Q: The target is the cytotoxic translational repressor of a toxin-antitoxin stability system.

Target sequence: MNEVVYTRKAAKQLRRIQPVDSKAIRNECNKLTGMPNCSNVKALTNHEYQYRLRVGNFRVFFNFDGAICIVTIEEVKKRDERTY

Starting nanobody sequence: QVQLVESGGGLVQAGDSLRVSCAGSGFIFSFKMMGWFRQAPGKEREFVASIIGRGRINYADSVRGRFTISRDNAESMMYLQMNSLKPEDTAVYYCAASHSVFYDYYDEEFYEYWGQGTQVTVSS

The two are predicted to dock like this:
């Protein structure tokens, strides 16, 4: 079971998001303790981050290190035509 | 409903020891980040200590070597053992918790649940 840790950047992005959405995002991120066996996760290619989790209109970008069992939440962004 | 309740505060002399406790209700394993903060009269609340994830512990520089944080998940308790107390340690001590782990464990904004506080007074 993996530990899910938020970077300062991701935490500040969550702070700018309405509380109800921020709570929903954190609830879905808690499920990433189950990586690599998680739903709503897409592996990214040609991207600075390894994975993307979909939560409603938001996308959570994260890295997973299976050797040390850590999921690092790197960014939380609202969906637009440039994000997956 | 999650509740945190501090206890064990009191009046002590400089050099004394005191242990404050934080009792949690609700799910004993739901908190992934817990900590102690304190607020002296007329000052902002400041970080004291944290216990995070699989047992990673952090202390503010002002208390390192004198204070020890610990956690008993079976009893839903967190403790702060305060040794070699100084008058500048006088404050209301708050326990705090979060269901998530943040790199900025010292920032009170990322703690979702707070106790009411327990007064610790250290006379010279």
């Amino acid at each position: 079971m993996n530990e899910v840790v938020y970077t300062r950047k991701a935490a500040k992005q969550l702070r700018r998001i309405q509380p109800v959405d921020s709570k929903a995002i954190r609830n879905e991120c808690n499920k990433l303790t189950g990586m690599p066996n998680c739903s709503n996760v897409k592996a990214l290619t040609n991207h600075e981050y390894q994975y993307r989790l979909r939560v409603g209109n938001f996308r959570v970008f994260f890295n997973f290190d299976g050797a040390i069992c850590i999921v690092t939440i790197e960014e939380v962004k609202k969906r637009d035509e440039r994000t997956y | 409903q999650v509740q945190l309740v501090e206890s064990g505060g009191g009046l002590v002399q400089a050099g004394d020891s005191l242990r404050v406790s934080c009792a949690g209700s609700g799910f004993i394993f739901s908190f992934k980040m817990m900590g102690w903060f304190r607020q002296a009269p007329g000052k902002e609340r400041e970080f004291v200590a944290s216990i995070i994830g699989r047992g990673r512990i952090n202390y503010a520089d002002s208390v390192r070597g004198r204070f020890t944080i610990s956690r008993d998940n079976a009893e839903s308790m967190m403790y702060l053992q305060m040794n070699s107390l100084k008058p500048e340690d006088t404050a209301v001590y708050y326990c705090a918790a979060s269901h998530s782990v943040f790199y900025d464990y010292y920032d009170e904004e990322f703690y979702e649940y707070w106790g009411q506080g327990t007064q610790v007074t250290v006379s010279s």

A: Every structure and binding effect here is a computed prediction, not a measurement.

Q: Numbering sequentially along each chain, can you tell me whether p.Tyr103Met, in the binder's CDR3, improves or worsens binding to the target?

A: It greatly improves predicted binding. The starting nanobody has no reliable placement on the target, whereas Met103 lies against the target's Val5, Tyr6 and Thr7 and forms a backbone-to-backbone hydrogen bond with Tyr6. The bulky tyrosine ring may have kept the loop from settling along this strand. This mutant becomes the reference.

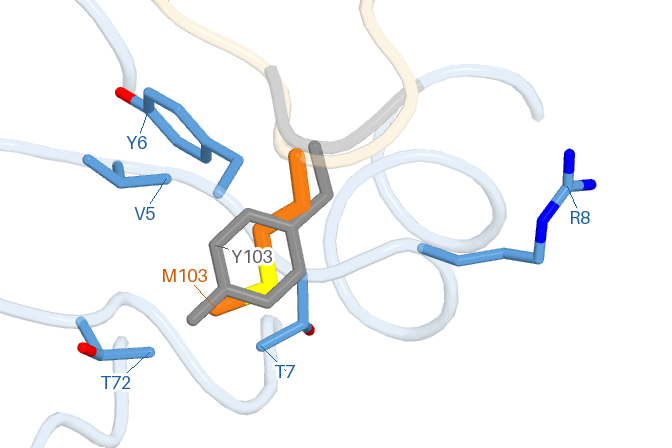
The p.Tyr103Met site, with the old side chain in gray, the new one in orange, and target residues Val5, Tyr6, Thr7, Arg8 and Thr72 in blue. Each close-up shows one of several predicted models, with close polar atoms joined by dashes; the text goes by what most predictions agree on, which may be fewer bonds.

Q: Would you expect p.Val101Ile, also in CDR3, to help this binder engage the target?

A: Yes, the prediction is that it helps. Isoleucine keeps valine's contact with the target's Val5 and its main-chain hydrogen bond to Tyr6, and also reaches Glu3, so its extra carbon probably covers the strand better. Elsewhere, binder Arg54 gains a backbone hydrogen bond to Glu3, and binder Glu109 trades packing against Arg15 for a salt bridge with Lys12. The reference now carries Ile101 and Met103.

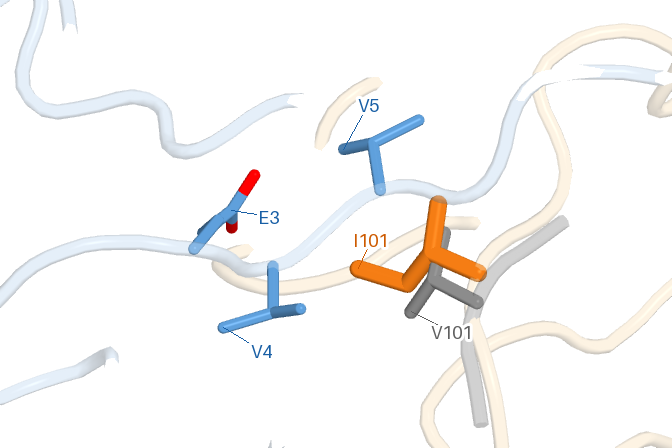
The p.Val101Ile site beside target residues Glu3, Val4 and Val5.

Q: In the computational model, does p.Met103Ser tighten or loosen the complex?

A: Neither; the modelled complex is about as tight. Serine gives up methionine's contacts with the target's Val5 and Thr7 but retains the backbone bond to Tyr6, while binder Glu109 switches from Lys12 back to packing on Arg15. This suggests that the earlier gain came more from removing tyrosine than from methionine's packing. Met103 stays.

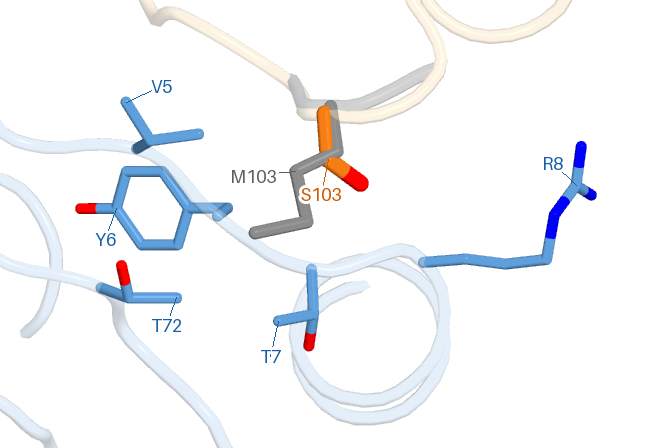
The p.Met103Ser site with the target's Val5, Tyr6, Thr7, Arg8 and Thr72.

Q: Might p.Arg56Lys, in CDR2, make this a weaker binder?

A: Yes, a weaker binder in the prediction. Arg56 forms a salt bridge with the target's Glu3, but lysine finds no lasting partner, and binder Glu109 loses a backbone hydrogen bond to Arg15. Positive charge alone seems insufficient; arginine's longer reach and broad guanidinium group probably matter. The reference keeps Arg56.

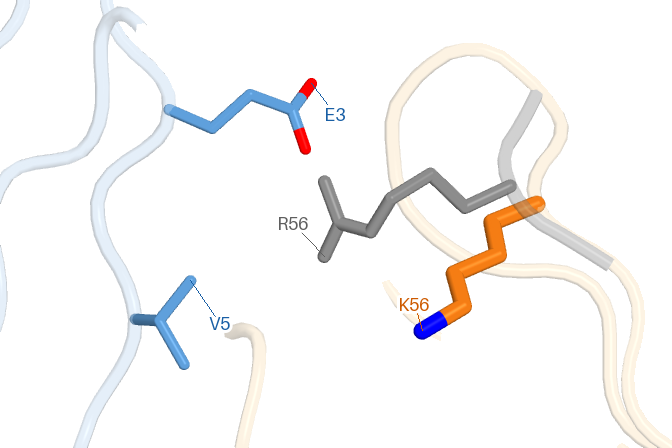
The p.Arg56Lys site near target residues Glu3 and Val5.

Q: Does p.Ser100Gly, in CDR3, improve complementarity at the interface?

A: No, predicted binding worsens. Ser100 rests against the target's Tyr6, and glycine has no side chain to do so. The backbone bond from binder Glu109 to Arg15 also goes. Glycine may make the loop more flexible as well, and the mutation is dropped.

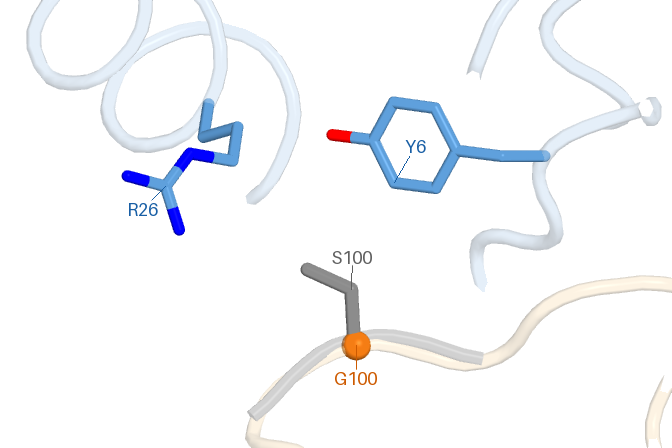
The p.Ser100Gly site with the target's Tyr6 and Arg26.

Q: Is p.Ile101Lys likely to make the binder stickier toward the target?

A: No, it is predicted to be far less sticky. Ile101 lies over the target's Glu3 and Val5 and bonds to the Tyr6 backbone, but with lysine the model cannot place the binder with confidence. Although Glu3 might look like an inviting partner, a charged side chain probably suits the nonpolar surface of Val5 poorly. Ile101 stays.

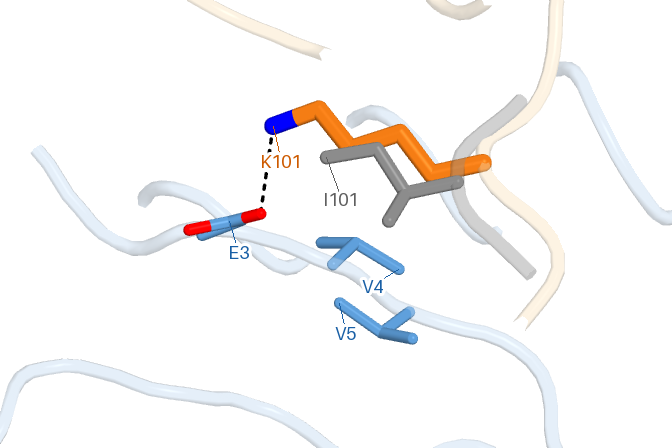
The p.Ile101Lys site alongside target residues Glu3, Val4 and Val5.

Q: Can you tell me whether p.Ile101Ala improves or worsens binding?

A: It worsens computed binding. Alanine still touches the target's Val5 and keeps the main-chain bond to Tyr6, but falls short of Glu3. The backbone hydrogen bonds from binder Arg54 to Glu3 and from binder Glu109 to Arg15 disappear too. A methyl group seems too small to fill the site, and the reference is unchanged.

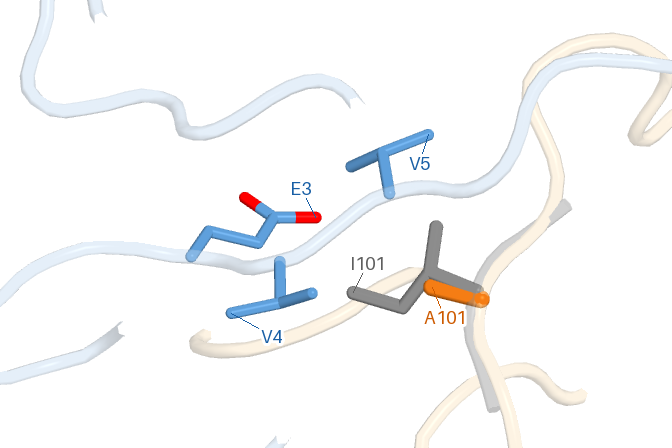
The p.Ile101Ala site with the target's Glu3, Val4 and Val5.

Q: Would you expect p.Arg56Ser to help the binder engage the target?

A: No, it is expected to hinder engagement. Short, neutral serine cannot replace the salt bridge to the target's Glu3 and makes no persistent contact. Farther away, binder Glu109 loses its backbone bond to Arg15, and binder Phe110 comes away from Arg8. Together with the lysine result, this points to a specific preference for arginine, which is retained.

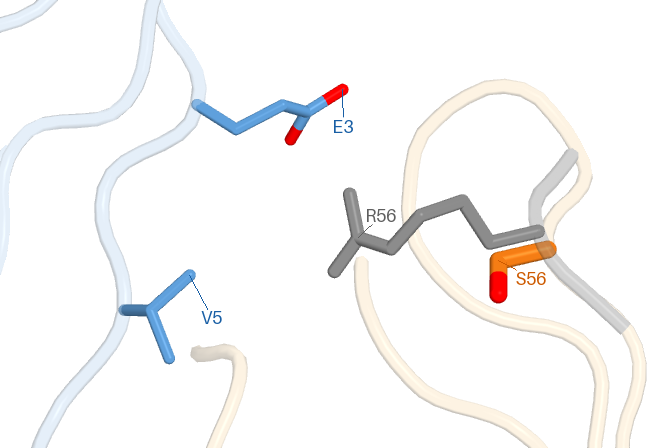
The p.Arg56Ser site next to target residues Glu3 and Val5.

Q: In the model, does p.Ile101Asn tighten or loosen the complex?

A: It loosens the modelled complex greatly. Asparagine swaps packing against the target's Glu3 for a hydrogen bond to it and keeps the Val5 contact and the Tyr6 backbone bond, while binder Glu109 loses its backbone bond to Arg15. Those contacts alone hardly explain so large a drop. Shielding a polar amide from water against Val5 may cost more than the new bond repays. The reference keeps isoleucine.

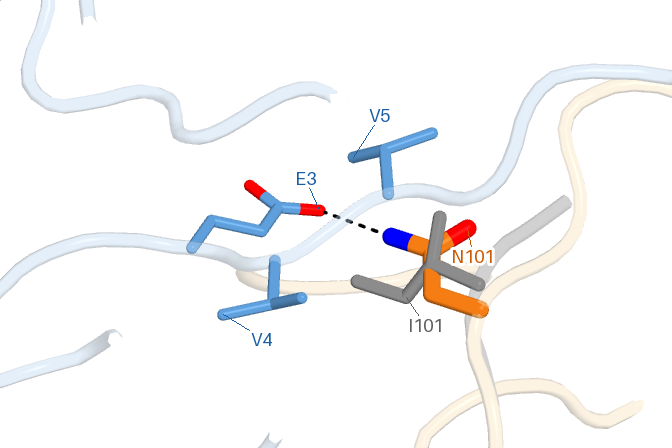
The p.Ile101Asn site beside the target's Glu3, Val4 and Val5.

Q: I was wondering whether p.Ile101Tyr makes this a weaker binder.

A: Yes, it is predicted to be weaker. Tyrosine makes the same contacts as isoleucine with the target's Glu3, Val5 and Tyr6, and binder Met103 even gains packing against Tyr6. However, binder Glu109 loses its links to Lys12 and Arg15, and binder Phe110 leaves Arg8. The large ring may fit only by nudging the rest of CDR3 off the target's helix. Ile101 remains.

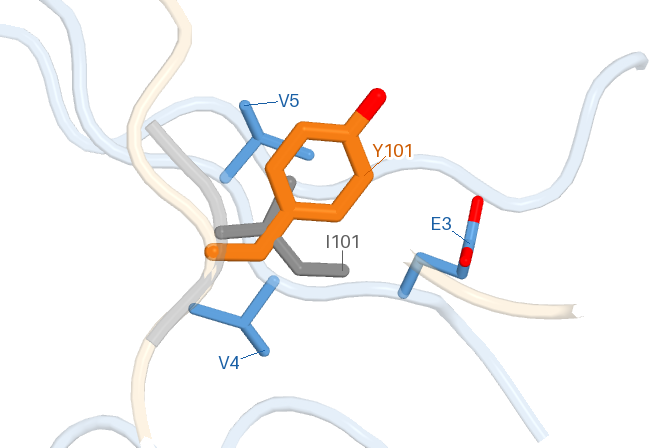
The p.Ile101Tyr site with target residues Glu3, Val4 and Val5.

Q: Does p.Ser100Asp improve complementarity with the target?

A: Yes, predicted binding improves. Aspartate preserves serine's contact with the target's Tyr6 and also packs against Arg26, forming a salt bridge with it. In CDR1, binder Lys32 gains a hydrogen bond to the target's Asn30. A negative charge plausibly suits this spot beside a basic residue. Asp100 joins Ile101 and Met103 in the reference.

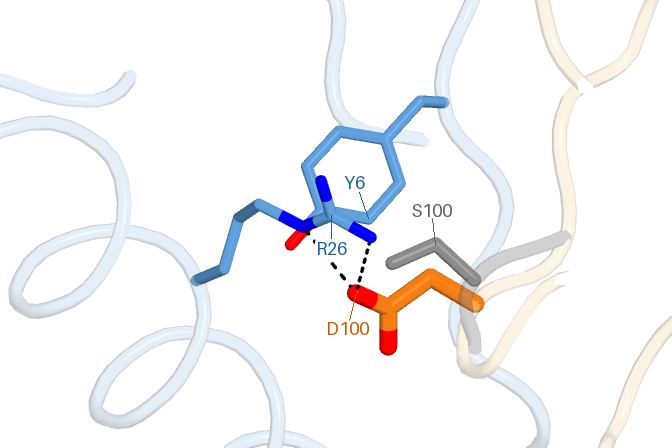
The p.Ser100Asp site with target residues Tyr6 and Arg26.

Q: Is p.Phe102Tyr, in CDR3, likely to make the binder stickier?

A: No, predicted stickiness is about the same. Either ring sits against the target's Tyr6 and Ala11, and tyrosine adds a hydrogen bond to Arg26. But binder Glu112 loses its salt bridge with Arg26, binder Asp100 stops packing against that arginine, and binder Met103 leaves Val5. The gain and losses may simply cancel. Phe102 is kept.

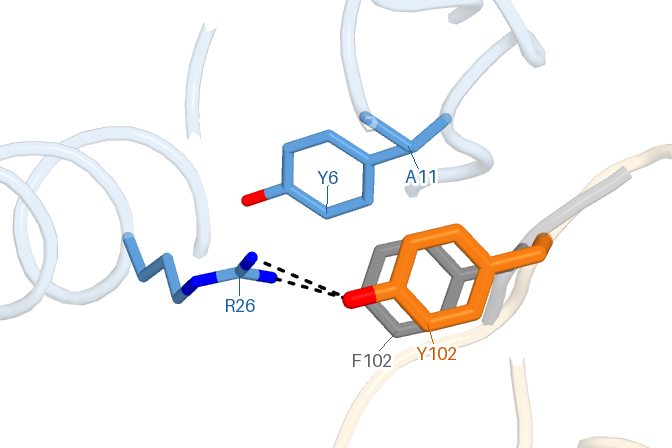
The p.Phe102Tyr site among the target's Tyr6, Ala11 and Arg26.

Q: Can you tell me whether p.Asp100Glu improves or worsens binding?

A: Neither; it looks neutral in the model. Glutamate still lies against the target's Tyr6 and Arg26, though without aspartate's salt bridge. That exact pairing therefore seems dispensable, and an acidic side chain touching Arg26 may be enough. The reference keeps Asp100.

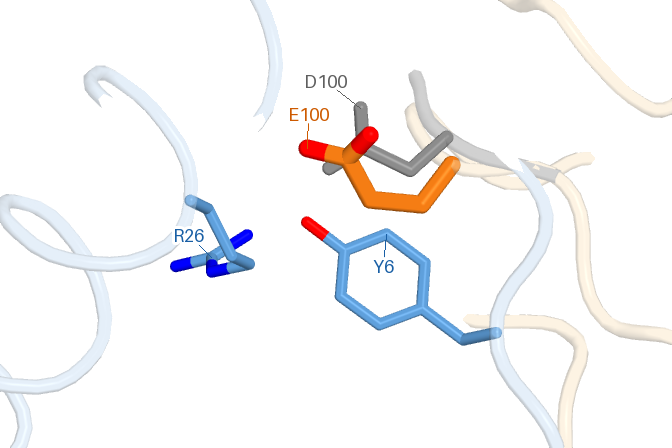
The p.Asp100Glu site near the target's Tyr6 and Arg26.

Q: Would you expect p.Met33Gln, in CDR1, to help the binder engage the target?

A: No, predicted engagement seems unaffected. Neither methionine nor glutamine makes a lasting contact with the target here, so the change in polarity presumably has little to act on. The mutation is not carried forward.

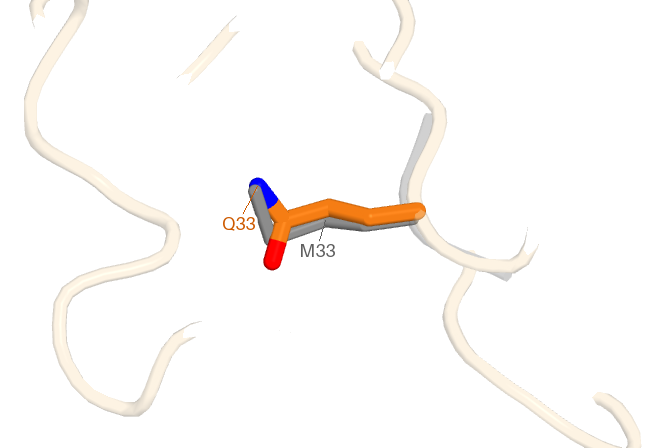
The p.Met33Gln site, with no target residue close enough to be drawn.

Q: In the computational model, does p.Phe110Gly, in CDR3, tighten or loosen the complex?

A: It loosens the modelled complex greatly. Phe110 lies against Arg8 and Ala11 on the target's helix, and glycine holds on to neither. The binder shifts position, its Arg54 loses packing and a backbone bond with Glu3, and its Glu109 loses a salt bridge with Arg15. The ring probably anchors the whole arrangement, though glycine's flexibility could contribute to the loss. Phe110 stays.

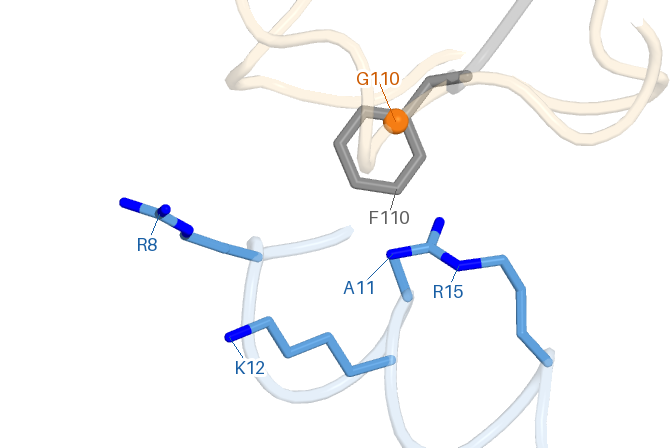
The p.Phe110Gly site with target residues Arg8, Ala11, Lys12 and Arg15.

Q: Might p.Glu112Tyr, also in CDR3, make this a weaker binder?

A: Not weaker, just about equivalent in the prediction. Glu112 forms a salt bridge with the target's Arg26, whereas tyrosine only grazes Arg15. Binder Asp100 also loses packing against Arg26, and binder Met103 against Val5. The lost bridge may matter little because Asp100 still supplies a negative charge there. The reference keeps Glu112.

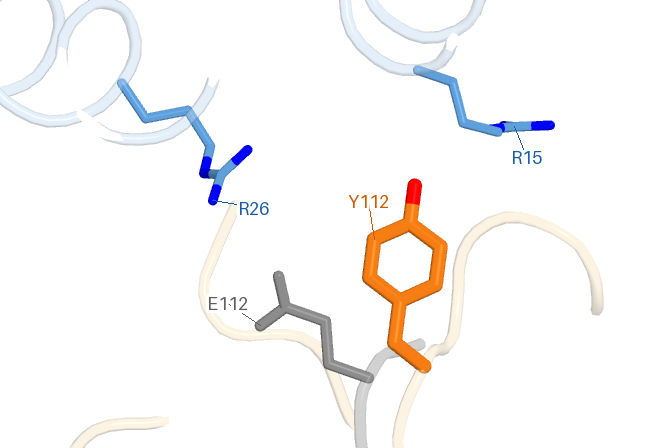
The p.Glu112Tyr site with the target's Arg15 and Arg26.

Q: Which design comes out best overall?

A: The one carrying p.Ser100Asp, p.Val101Ile and p.Tyr103Met. It is predicted to bind far better than the starting nanobody, with a confidently modelled interface.

Final sequence: QVQLVESGGGLVQAGDSLRVSCAGSGFIFSFKMMGWFRQAPGKEREFVASIIGRGRINYADSVRGRFTISRDNAESMMYLQMNSLKPEDTAVYYCAASHDIFMDYYDEEFYEYWGQGTQVTVSS

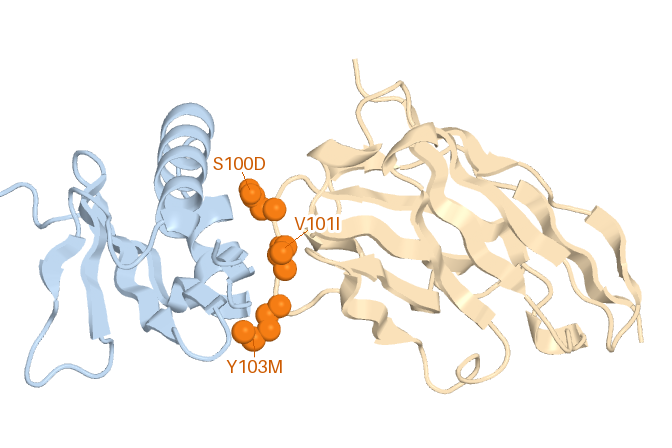
The whole final complex, with the target in pale blue, the binder in pale orange, and side chains that differ from the start as orange spheres.

Q: What does this target want from a binder?

A: The predictions favor a CDR3 that runs along the target's strand, with binder residues 101 and 103 bonding to the Tyr6 backbone. Position 101 does best with a branched, medium-sized hydrophobic side chain, isoleucine, over Glu3 and Val5. Position 103 accepts methionine or serine. Aromatic rings meet the target's helix: phenylalanine or tyrosine at 102 against Ala11 and the strand's Tyr6, and Phe110 against Arg8 and Ala11.

Around that core, the models favor matched charges: arginine at binder position 56 for the target's Glu3, and an acidic residue at 100 beside Arg26. Binder Arg54 also pairs with Glu3, binder Asp104, Asp107 and Glu109 with Arg8, and Glu109 with Arg15, although no mutant tests those positions. Binder positions 33 and 112 tolerate the substitutions tried.

The predictions argue against tyrosine at 103, lysine or serine at 56, and glycine at 100 or especially 110. At 101 they disfavor side chains that are too small or too bulky and, most of all, polar or charged ones such as asparagine and lysine.